Biochemist: The target is a bacterial peptidase S24/S26A/S26B/S26C domain-containing protein: MDERQWAIVAVDALARGEVVQVRPRGHSMRGRIEDGSRVTLAPCLPDDLAVGDVVLARVRGWLLVLHQIVDIQAGRFQIGTTSGRIDGWVSAADIVGRVIAVEESDESFHEI

The starting nanobody, numbered sequentially along its chain, is: QVQLVESGGGSVQAGGSLRLSCAASGNTSRVFKMGWFRQGPGKEREGVASIYVSTSYAYYTDSVKGRFTISQDNAKNTIYLQMNSLKPEDTAMYFCAGATYDDDDDDGDDVDEYWGRGTQVTVSS

Predicted structure:
Amino acid sequence: MDERQWAIVAVDALARGEVVQVRPRGHSMRGRIEDGSRVTLAPCLPDDLAVGDVVLARVRGWLLVLHQIVDIQAGRFQIGTTSGRIDGWVSAADIVGRVIAVEESDESFHEI
Amino acid sequence: QVQLVESGGGSVQAGGSLRLSCAASGNTSRVFKMGWFRQGPGKEREGVASIYVSTSYAYYTDSVKGRFTISQDNAKNTIYLQMNSLKPEDTAMYFCAGATYDDDDDDGDDVDEYWGRGTQVTVSS
Repeated sequence: MDERQWAIVAVDALARGEVVQVRPRGHSMRGRIEDGSRVTLAPCLPDDLAVGDVVLARVRGWLLVLHQIVDIQAGRFQIGTTSGRIDGWVSAADIVGRVIAVEESDESFHEI
Repeated sequence: QVQLVESGGGSVQAGGSLRLSCAASGNTSRVFKMGWFRQGPGKEREGVASIYVSTSYAYYTDSVKGRFTISQDNAKNTIYLQMNSLKPEDTAMYFCAGATYDDDDDDGDDVDEYWGRGTQVTVSS
């Protein structure tokens, strides 16, 4: 689900150098990005990326994910989830954009 | 289980064209993405082109943009790669790939990947 429509929109905008807001679906980033949150993505330079950054990345040669950088070695980036699952190592060219803001949705509403 | 069978490889001279086909069979209703990879002599396997099944949105690696076109025929569970203006550098074993989401994607967002056996493309100068 998380790679389908929102990711395609994000890739197109980021390729044009634009900041884009999307609502990713899924639970792979639970604790940092909850399902239904509004996420702001921006173009990024490889030198500005750090462990802990959340990125839109192409892993395994073709799969778009919104996951975190868990390690950086020799200019390559290891991508994984908050649950500890590892997607693999990617190059700077595979990093499409970086998350700069997360706004939790009130669409699930308070239970008070 | 998904099975993928490539066809259409062969030998051509530089500047020529080939059309690859990949037919999917088995549990194909869950395939959300299909694509082409290639591996040249002494090189790592690299992505070439891919397509989202539901939208036909296509991605191409830079070295093939404007020369290669991926397309699909959903009624036949088949994707194609039209390769024009072929160069010797395009010589490789070409593999079809397909992806399905895991049934448990509420908690995980892993995919299962399926691969064909490949079809050889040889471009002579």

Structural biologist: Every structure and outcome here is computed, not measured, and concerns the binding interface.

Biochemist: The nanobody's Tyr52, in CDR2, rests against target Ile8. Does binding survive p.Tyr52Val intact?

Structural biologist: No, it is predicted to weaken. Valine makes no lasting contact, probably because it is too short to reach that hydrophobic helix residue. The starting design remains the parent sequence, our best so far.

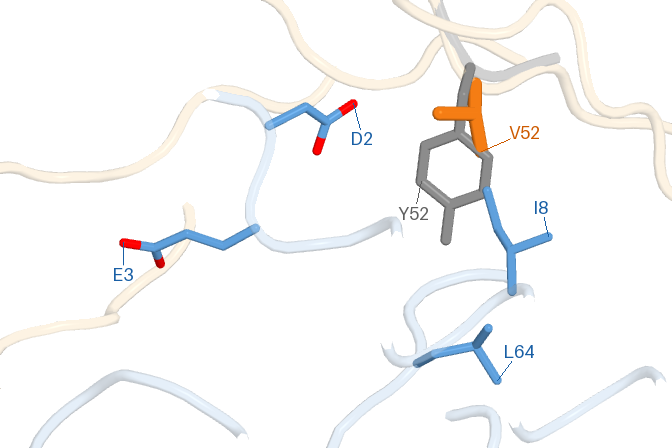
The p.Tyr52Val replacement near target Asp2, Ile8 and Leu64, with the old side chain gray, the new one orange and target residues blue. In every panel, a dashed line is a polar contact in that particular model; the text goes by what most predictions agree on, which may be fewer bonds.

Biochemist: Tyr52 and Tyr57 both meet target Ile8, and Tyr57 also hydrogen-bonds to target Asp12. In CDR3, Gly98 grazes target Trp62. Does p.Tyr52Leu + p.Tyr57Leu + p.Gly98Asp outperform the parent sequence?

Structural biologist: No, it is predicted to underperform badly. The mutant has no reliable placement on the target, so contacts cannot tell us which replacement matters.

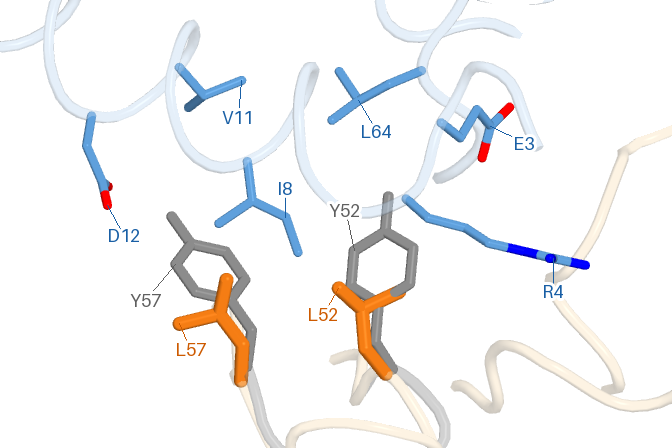
The p.Tyr52Leu and p.Tyr57Leu replacements, laid onto the earlier pose, near target Ile8, Val11 and Asp12.

Biochemist: Tyr52 touches target Ile8, while CDR3's Asp110 forms a salt bridge with target Arg85. What's the effect of p.Tyr52His + p.Asp110Glu?

Structural biologist: Positive, by prediction. His52 retains Ile8 and hydrogen-bonds to target Asp2, and Glu110 keeps the salt bridge, though Tyr57 loses its hydrogen bond to Asp12. A polar ring may suit this partly acidic patch, but either replacement could be responsible. Both enter the parent sequence.

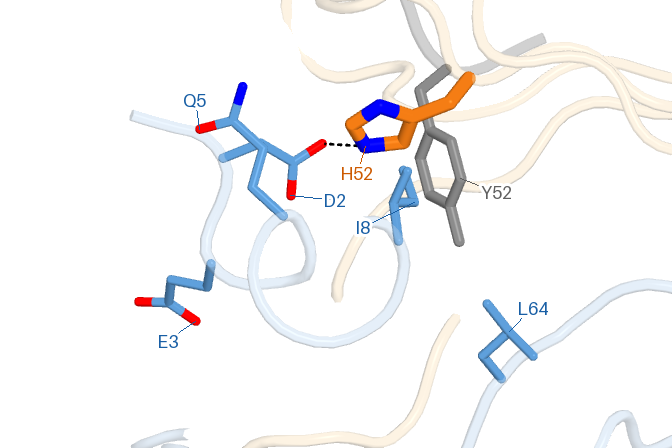
The p.Tyr52His replacement near target Asp2, Gln5 and Ile8.

Biochemist: CDR2's Ser54 skims target Asp2 and Gln5. Gly98 grazes target Trp62, and Ala99 sits against it. Does binding survive p.Ser54Lys + p.Gly98Tyr + p.Ala99Leu intact?

Structural biologist: No, expect it to weaken. Lys54 pairs with Asp2, but the larger residues at 98 and 99 find no new partners, and the nanobody's Asp107 loses its salt bridge to target Arg30. The added bulk may displace CDR3.

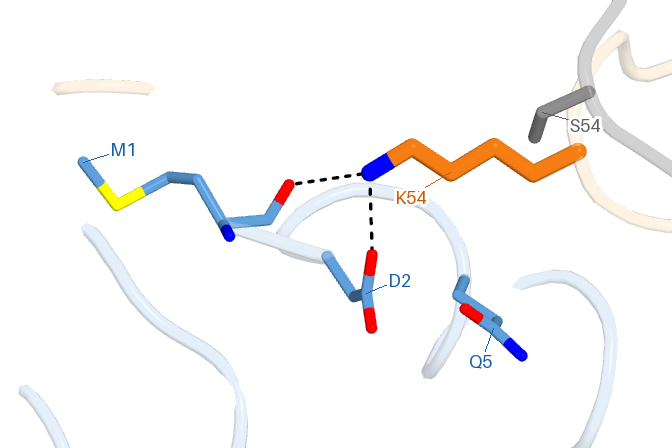
The p.Ser54Lys replacement near target Met1, Asp2 and Gln5.

Biochemist: CDR2's Tyr59 lies against target Arg58, and CDR3's Tyr101 hydrogen-bonds to target Asp2 and the backbone of target Arg4. Does p.Tyr59Ile + p.Tyr101Ser outperform the parent sequence?

Structural biologist: No, predicted binding is much worse. Neither new residue holds a contact, and the nanobody shifts. Removing two rings at once may leave it poorly braced.

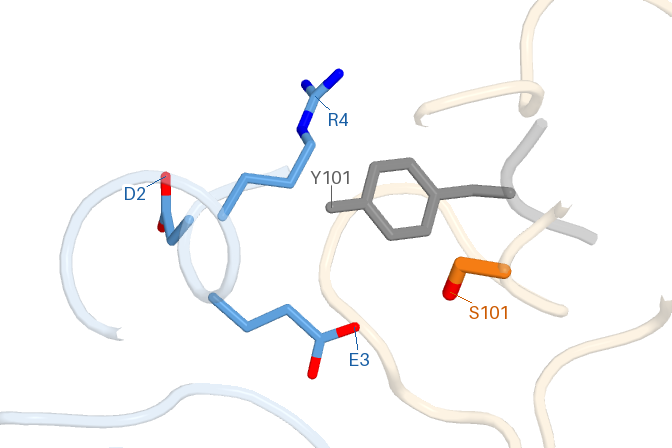
The p.Tyr101Ser replacement near target Asp2, Glu3 and Arg4.

Biochemist: In CDR3, Asp107 pairs with target Arg30 and Arg85 and hydrogen-bonds to target Ser83. Asp109 also pairs with Arg85 and hydrogen-bonds to target Ser28 and His67. What's the effect of p.Asp107Glu + p.Asp109Asn?

Structural biologist: Negative, in the prediction. Glu107 only brushes target Gly26, and Asn109 only brushes Ser28. One replacement lengthens the side chain and the other removes a charge, so this polar network probably depends on reach, charge or both.

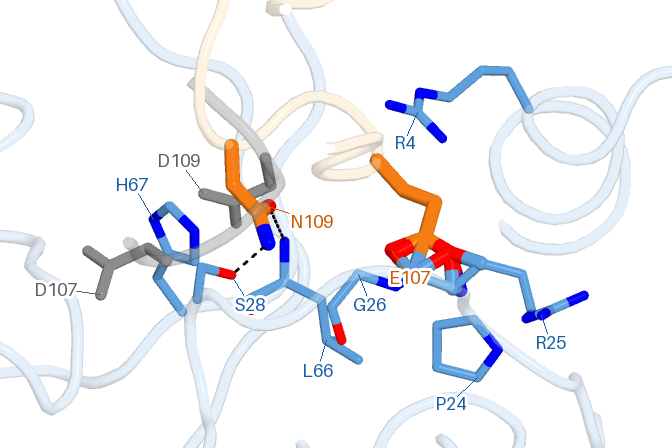
The p.Asp107Glu and p.Asp109Asn replacements near target Gly26, Ser28 and His67, with the old binder laid onto the new pose.

Biochemist: Those aspartates both engage target Arg85, and Gly98 is at the edge of target Trp62. Does binding survive p.Gly98Thr + p.Asp107Arg + p.Asp109Gln intact?

Structural biologist: No, modelled binding weakens sharply. Thr98 adds little. Gln109 hydrogen-bonds to target Arg4 and the backbone of target Arg25, but the salt bridges vanish and Arg107 lands near Arg25. Like charges there plausibly repel.

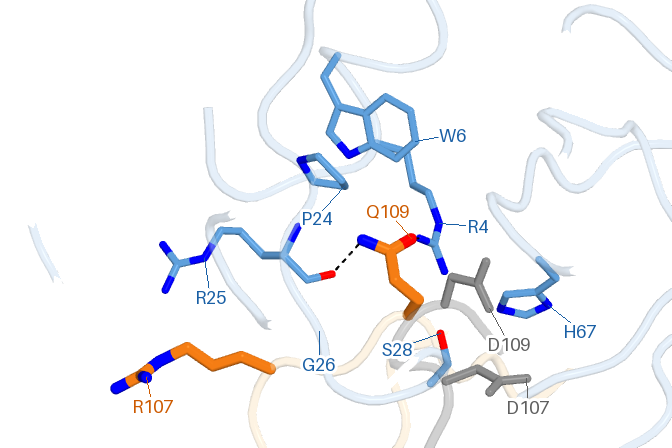
The p.Asp107Arg and p.Asp109Gln replacements near target Arg4, Arg25 and Gly26, with the old binder laid onto the new pose.

Biochemist: CDR1's Lys33 lies against target Trp62 and hydrogen-bonds to its backbone. Does p.Lys33Leu outperform the parent sequence?

Structural biologist: Yes, it is predicted to, and it is carried forward. Leucine gives up the hydrogen bond but keeps the packing, and Glu110 gains a salt bridge to target Arg60. A nonpolar side chain likely suits the tryptophan better than a partly buried charge does.

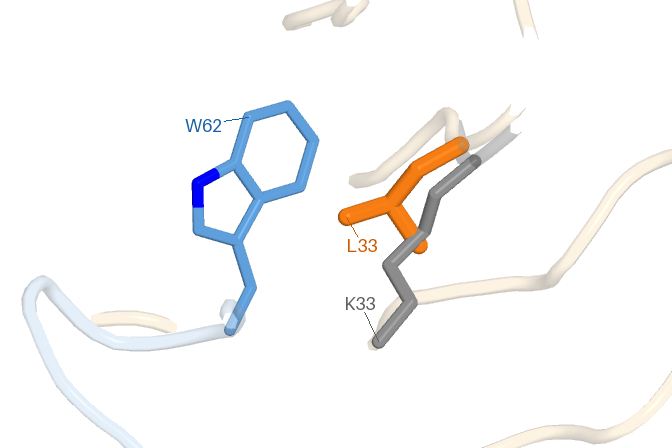
The p.Lys33Leu replacement beside target Trp62.

Biochemist: Leu33 now meets target Trp62, and Asp107 still bridges target Arg30 and Arg85. What's the effect of p.Leu33Val + p.Asp107Leu?

Structural biologist: Strongly negative, as computed. Val33 still touches Trp62, but Leu107 keeps only target His27, and Asp109 loses target His67 and Arg85. I suspect the missing carboxylate unsettles the loop, though valine may contribute.

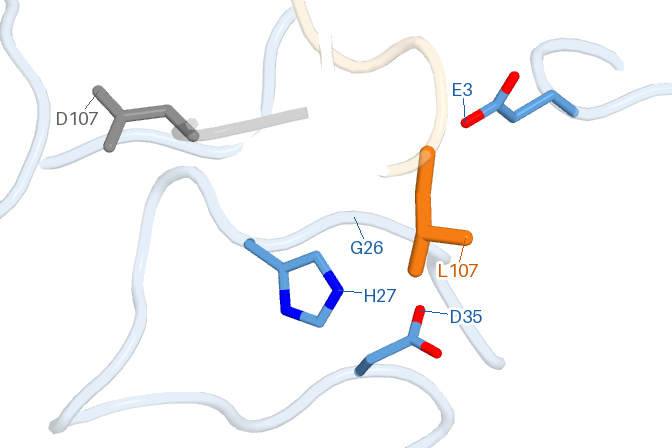
The p.Asp107Leu replacement near target Gly26 and His27, with the old binder laid onto the new pose.

Biochemist: Tyr57 contacts target Ile8, Ala99 contacts target Trp62, and Tyr101 contacts target Glu3 and Arg4. Does binding survive p.Tyr57Asn + p.Ala99Met + p.Tyr101Ser intact?

Structural biologist: No, the predicted loss is large. Asn57 retains Ile8 and Met99 extends to target Leu63, but Ser101 hardly reaches Glu3, and salt bridges to target Arg30 and Arg60 disappear. CDR3 may sit less well, though no single replacement can be blamed.

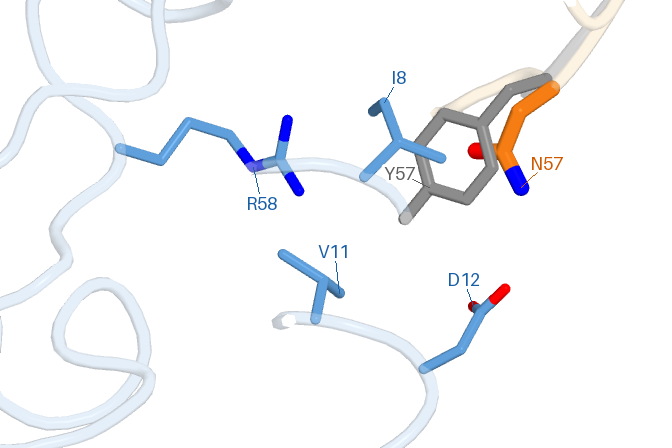
The p.Tyr57Asn replacement near target Ile8, Val11 and Arg58.

Biochemist: His52 and Tyr57 share target Ile8. Does p.His52Phe + p.Tyr57Ile outperform the parent sequence?

Structural biologist: No, it is expected to underperform. Both new residues still meet Ile8, so the contacts leave the decline unexplained.

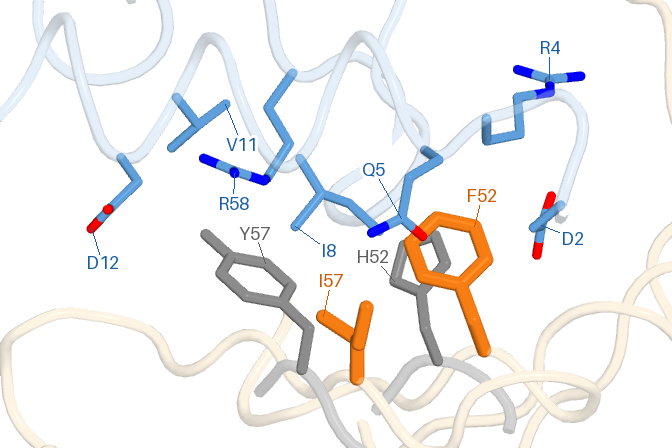
The p.His52Phe and p.Tyr57Ile replacements near target Ile8, Val11 and Asp12.

Biochemist: With His52 against target Ile8, what's the effect of p.His52Tyr alone?

Structural biologist: Neutral, by prediction. Tyrosine keeps Ile8, reaches target Arg4 and Leu64, and hydrogen-bonds to the Leu64 backbone. Either polar ring apparently serves, despite tyrosine's extra contacts. The parent sequence keeps histidine.

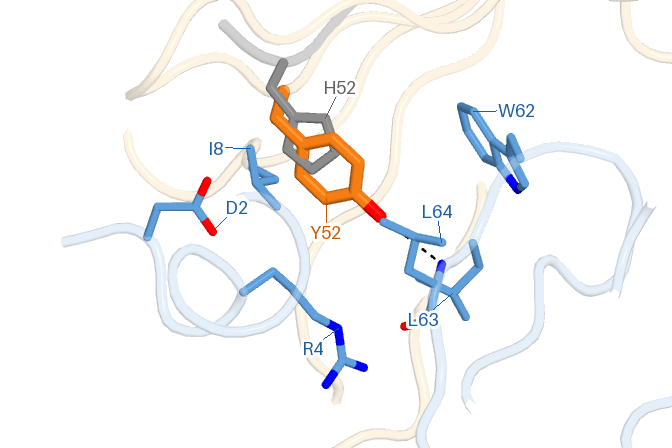
The p.His52Tyr replacement near target Arg4, Ile8 and Leu64.

Biochemist: Tyr57 touches target Ile8. In CDR3, Ala97 sits against target Trp62, and Asp105 skims target Arg85. Does binding survive p.Tyr57Ser + p.Ala97Val + p.Asp105Ser intact?

Structural biologist: No, it weakens in the model. Ser57 and Val97 keep their partners, while Ser105 has none. Crowding at Trp62 or the lost negative charge might matter, but the contacts don't settle it.

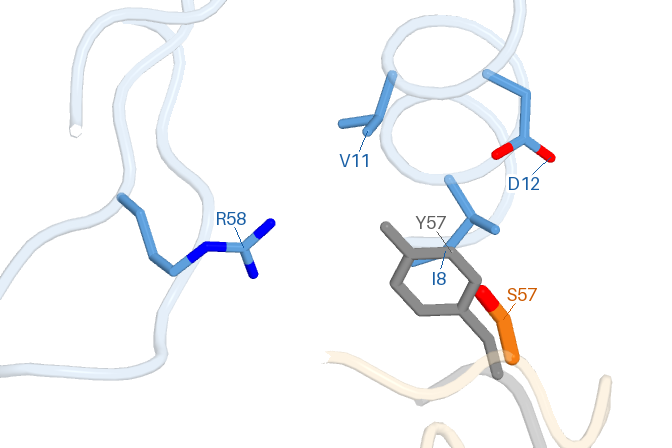
The p.Tyr57Ser replacement near target Ile8, Val11 and Arg58.

Biochemist: Ser54 only brushes target Asp2. Does p.Ser54Tyr outperform the parent sequence?

Structural biologist: No, they are predicted to perform alike, so serine stays. The ring finds no stable partner, which suggests a peripheral position.

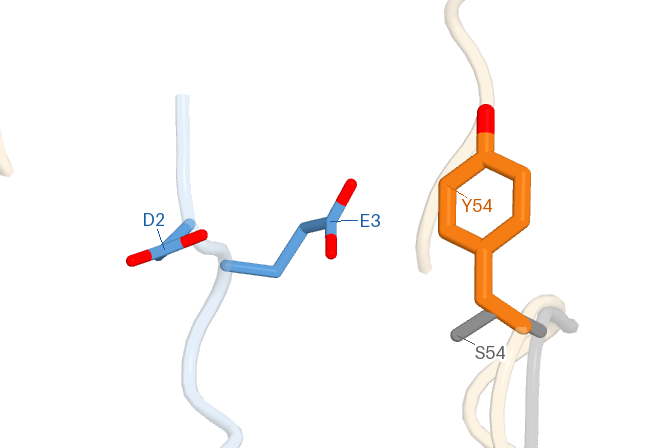
The p.Ser54Tyr replacement near target Asp2 and Glu3.

Biochemist: Tyr57 meets target Ile8, Tyr101 meets target Glu3 and Arg4, and Glu110 bridges target Arg60 and Arg85. What's the effect of p.Tyr57Ser + p.Tyr101Pro + p.Glu110Asp?

Structural biologist: Neutral, as modelled, and the parent sequence stands. Ser57 retains Ile8, Asp110 keeps both salt bridges, and Pro101 just grazes Glu3. Neither tyrosine seems indispensable, which points to position 97 or 105 in the earlier Ser57 mutant.

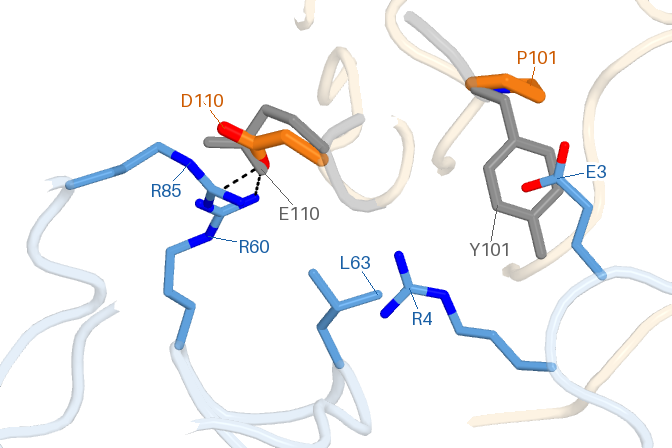
The p.Glu110Asp and p.Tyr101Pro replacements near target Glu3, Arg4, Arg60 and Arg85.

Biochemist: His52 rests on target Ile8, CDR2's Thr55 grazes it, and Tyr101 lies against target Glu3 and Arg4. Does binding survive p.His52Tyr + p.Thr55Ser + p.Tyr101Asp intact?

Structural biologist: Yes, and it is predicted to improve, making this the parent sequence. Tyr52 again hydrogen-bonds to the backbone of target Leu64, Ser55 stays marginal, and Asp101 forms a salt bridge with Arg4. Since p.His52Tyr alone is neutral, that charge pair is an attractive explanation, but it isn't tested separately.

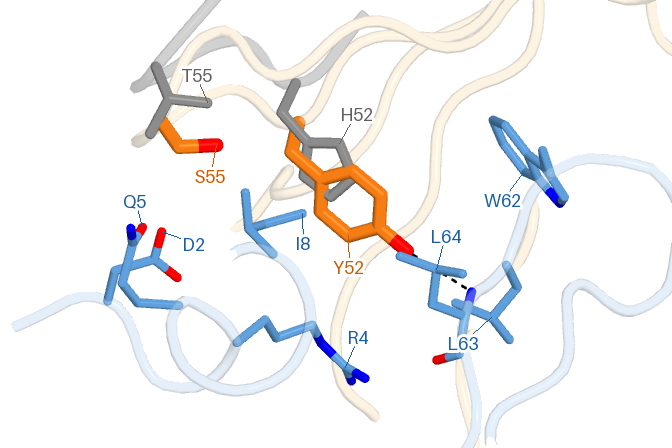
The p.His52Tyr and p.Thr55Ser replacements near target Arg4, Gln5, Ile8 and Leu64.

Biochemist: Glu110 now pairs only with target Arg85. Does p.Glu110Gly outperform the parent sequence?

Structural biologist: No, their computed binding is similar, and glutamate stays. Glycine loses the salt bridge, but the nanobody's Asp107 also pairs with Arg85, perhaps making it redundant.

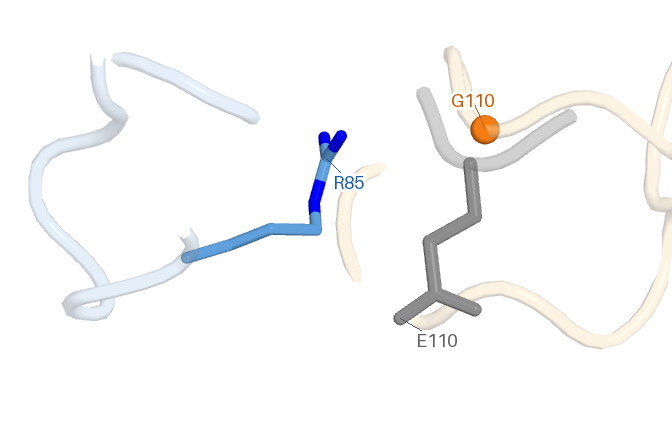
The p.Glu110Gly replacement beside target Arg85.

Biochemist: CDR3's Val111 leans on target Leu63. What's the effect of p.Val111Glu?

Structural biologist: Neutral, in the prediction, so valine stays. Glutamate retains Leu63 and pairs with target Arg60. The nanobody's Glu113 already engages that arginine, so a second partner may add little.

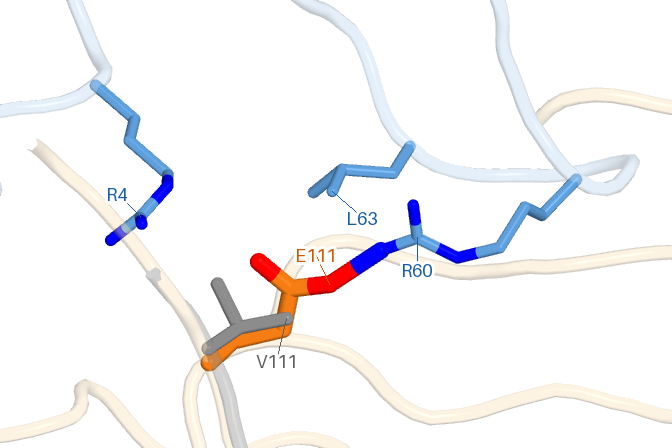
The p.Val111Glu replacement near target Arg4, Arg60 and Leu63.

Biochemist: Leu33 touches both target Trp62 and Leu63. Does binding survive p.Leu33Phe intact?

Structural biologist: No, predicted binding falls steeply. Phe33 keeps Trp62 but loses Leu63, and the nanobody's Ser50 and Ala97 lose Trp62. The ring probably overfills the space around the tryptophan.

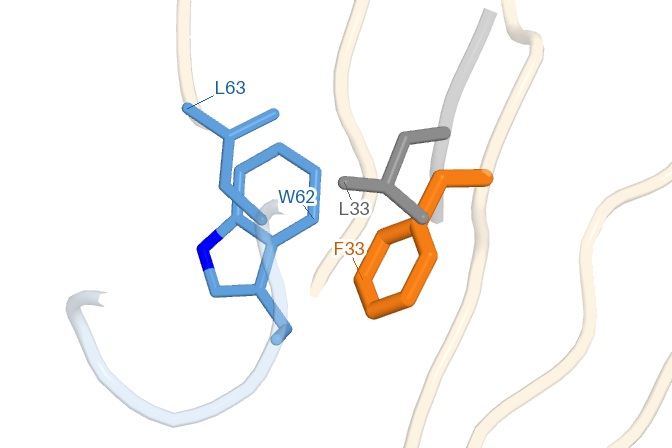
The p.Leu33Phe replacement beside target Trp62 and Leu63.

Biochemist: Which design comes out best overall?

Structural biologist: The current parent sequence, which differs from the start by p.Lys33Leu + p.Thr55Ser + p.Tyr101Asp + p.Asp110Glu. Its predicted binding is far better, and its interface is confidently modelled.

Its sequence is: QVQLVESGGGSVQAGGSLRLSCAASGNTSRVFLMGWFRQGPGKEREGVASIYVSSSYAYYTDSVKGRFTISQDNAKNTIYLQMNSLKPEDTAMYFCAGATDDDDDDDGDEVDEYWGRGTQVTVSS

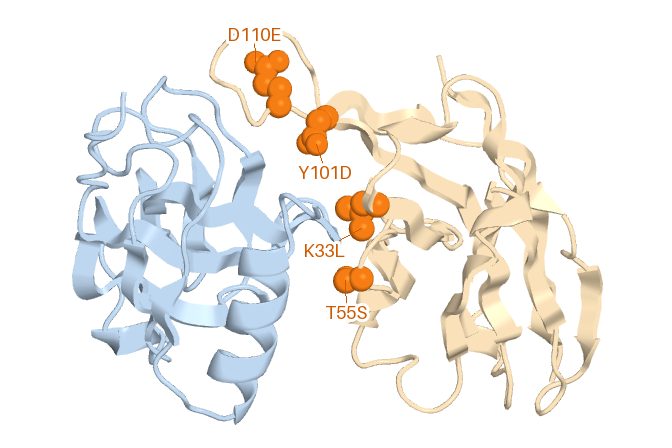
The whole final complex, with the target pale blue, the binder pale orange and side chains that differ from the start as orange spheres.

Biochemist: So what does this target want from a binder?

Structural biologist: The predictions favor a snug enclosure for target Trp62, built from the nanobody's Leu33, framework Phe37, and small Ser50, Ala97 and Ala99. Position 33 does best with a medium-sized nonpolar side chain. Position 52 suits a polar ring, tyrosine or histidine, against target Ile8, while Tyr59 covers target Arg58.

They also favor an acidic CDR3, with Asp101 facing target Arg4, Asp107 and Asp109 in the network around target Ser28 and Arg85, and Glu113 facing target Arg60. Positions 54, 110 and 111 look more forgiving, and extra salt bridges do not automatically help.

Avoid valine at 52 and phenylalanine at 33. On the evidence of combined replacements, also avoid enlarging positions 97 to 99 or giving up the aspartates at 107 and 109, especially for a positive charge among the target's arginines.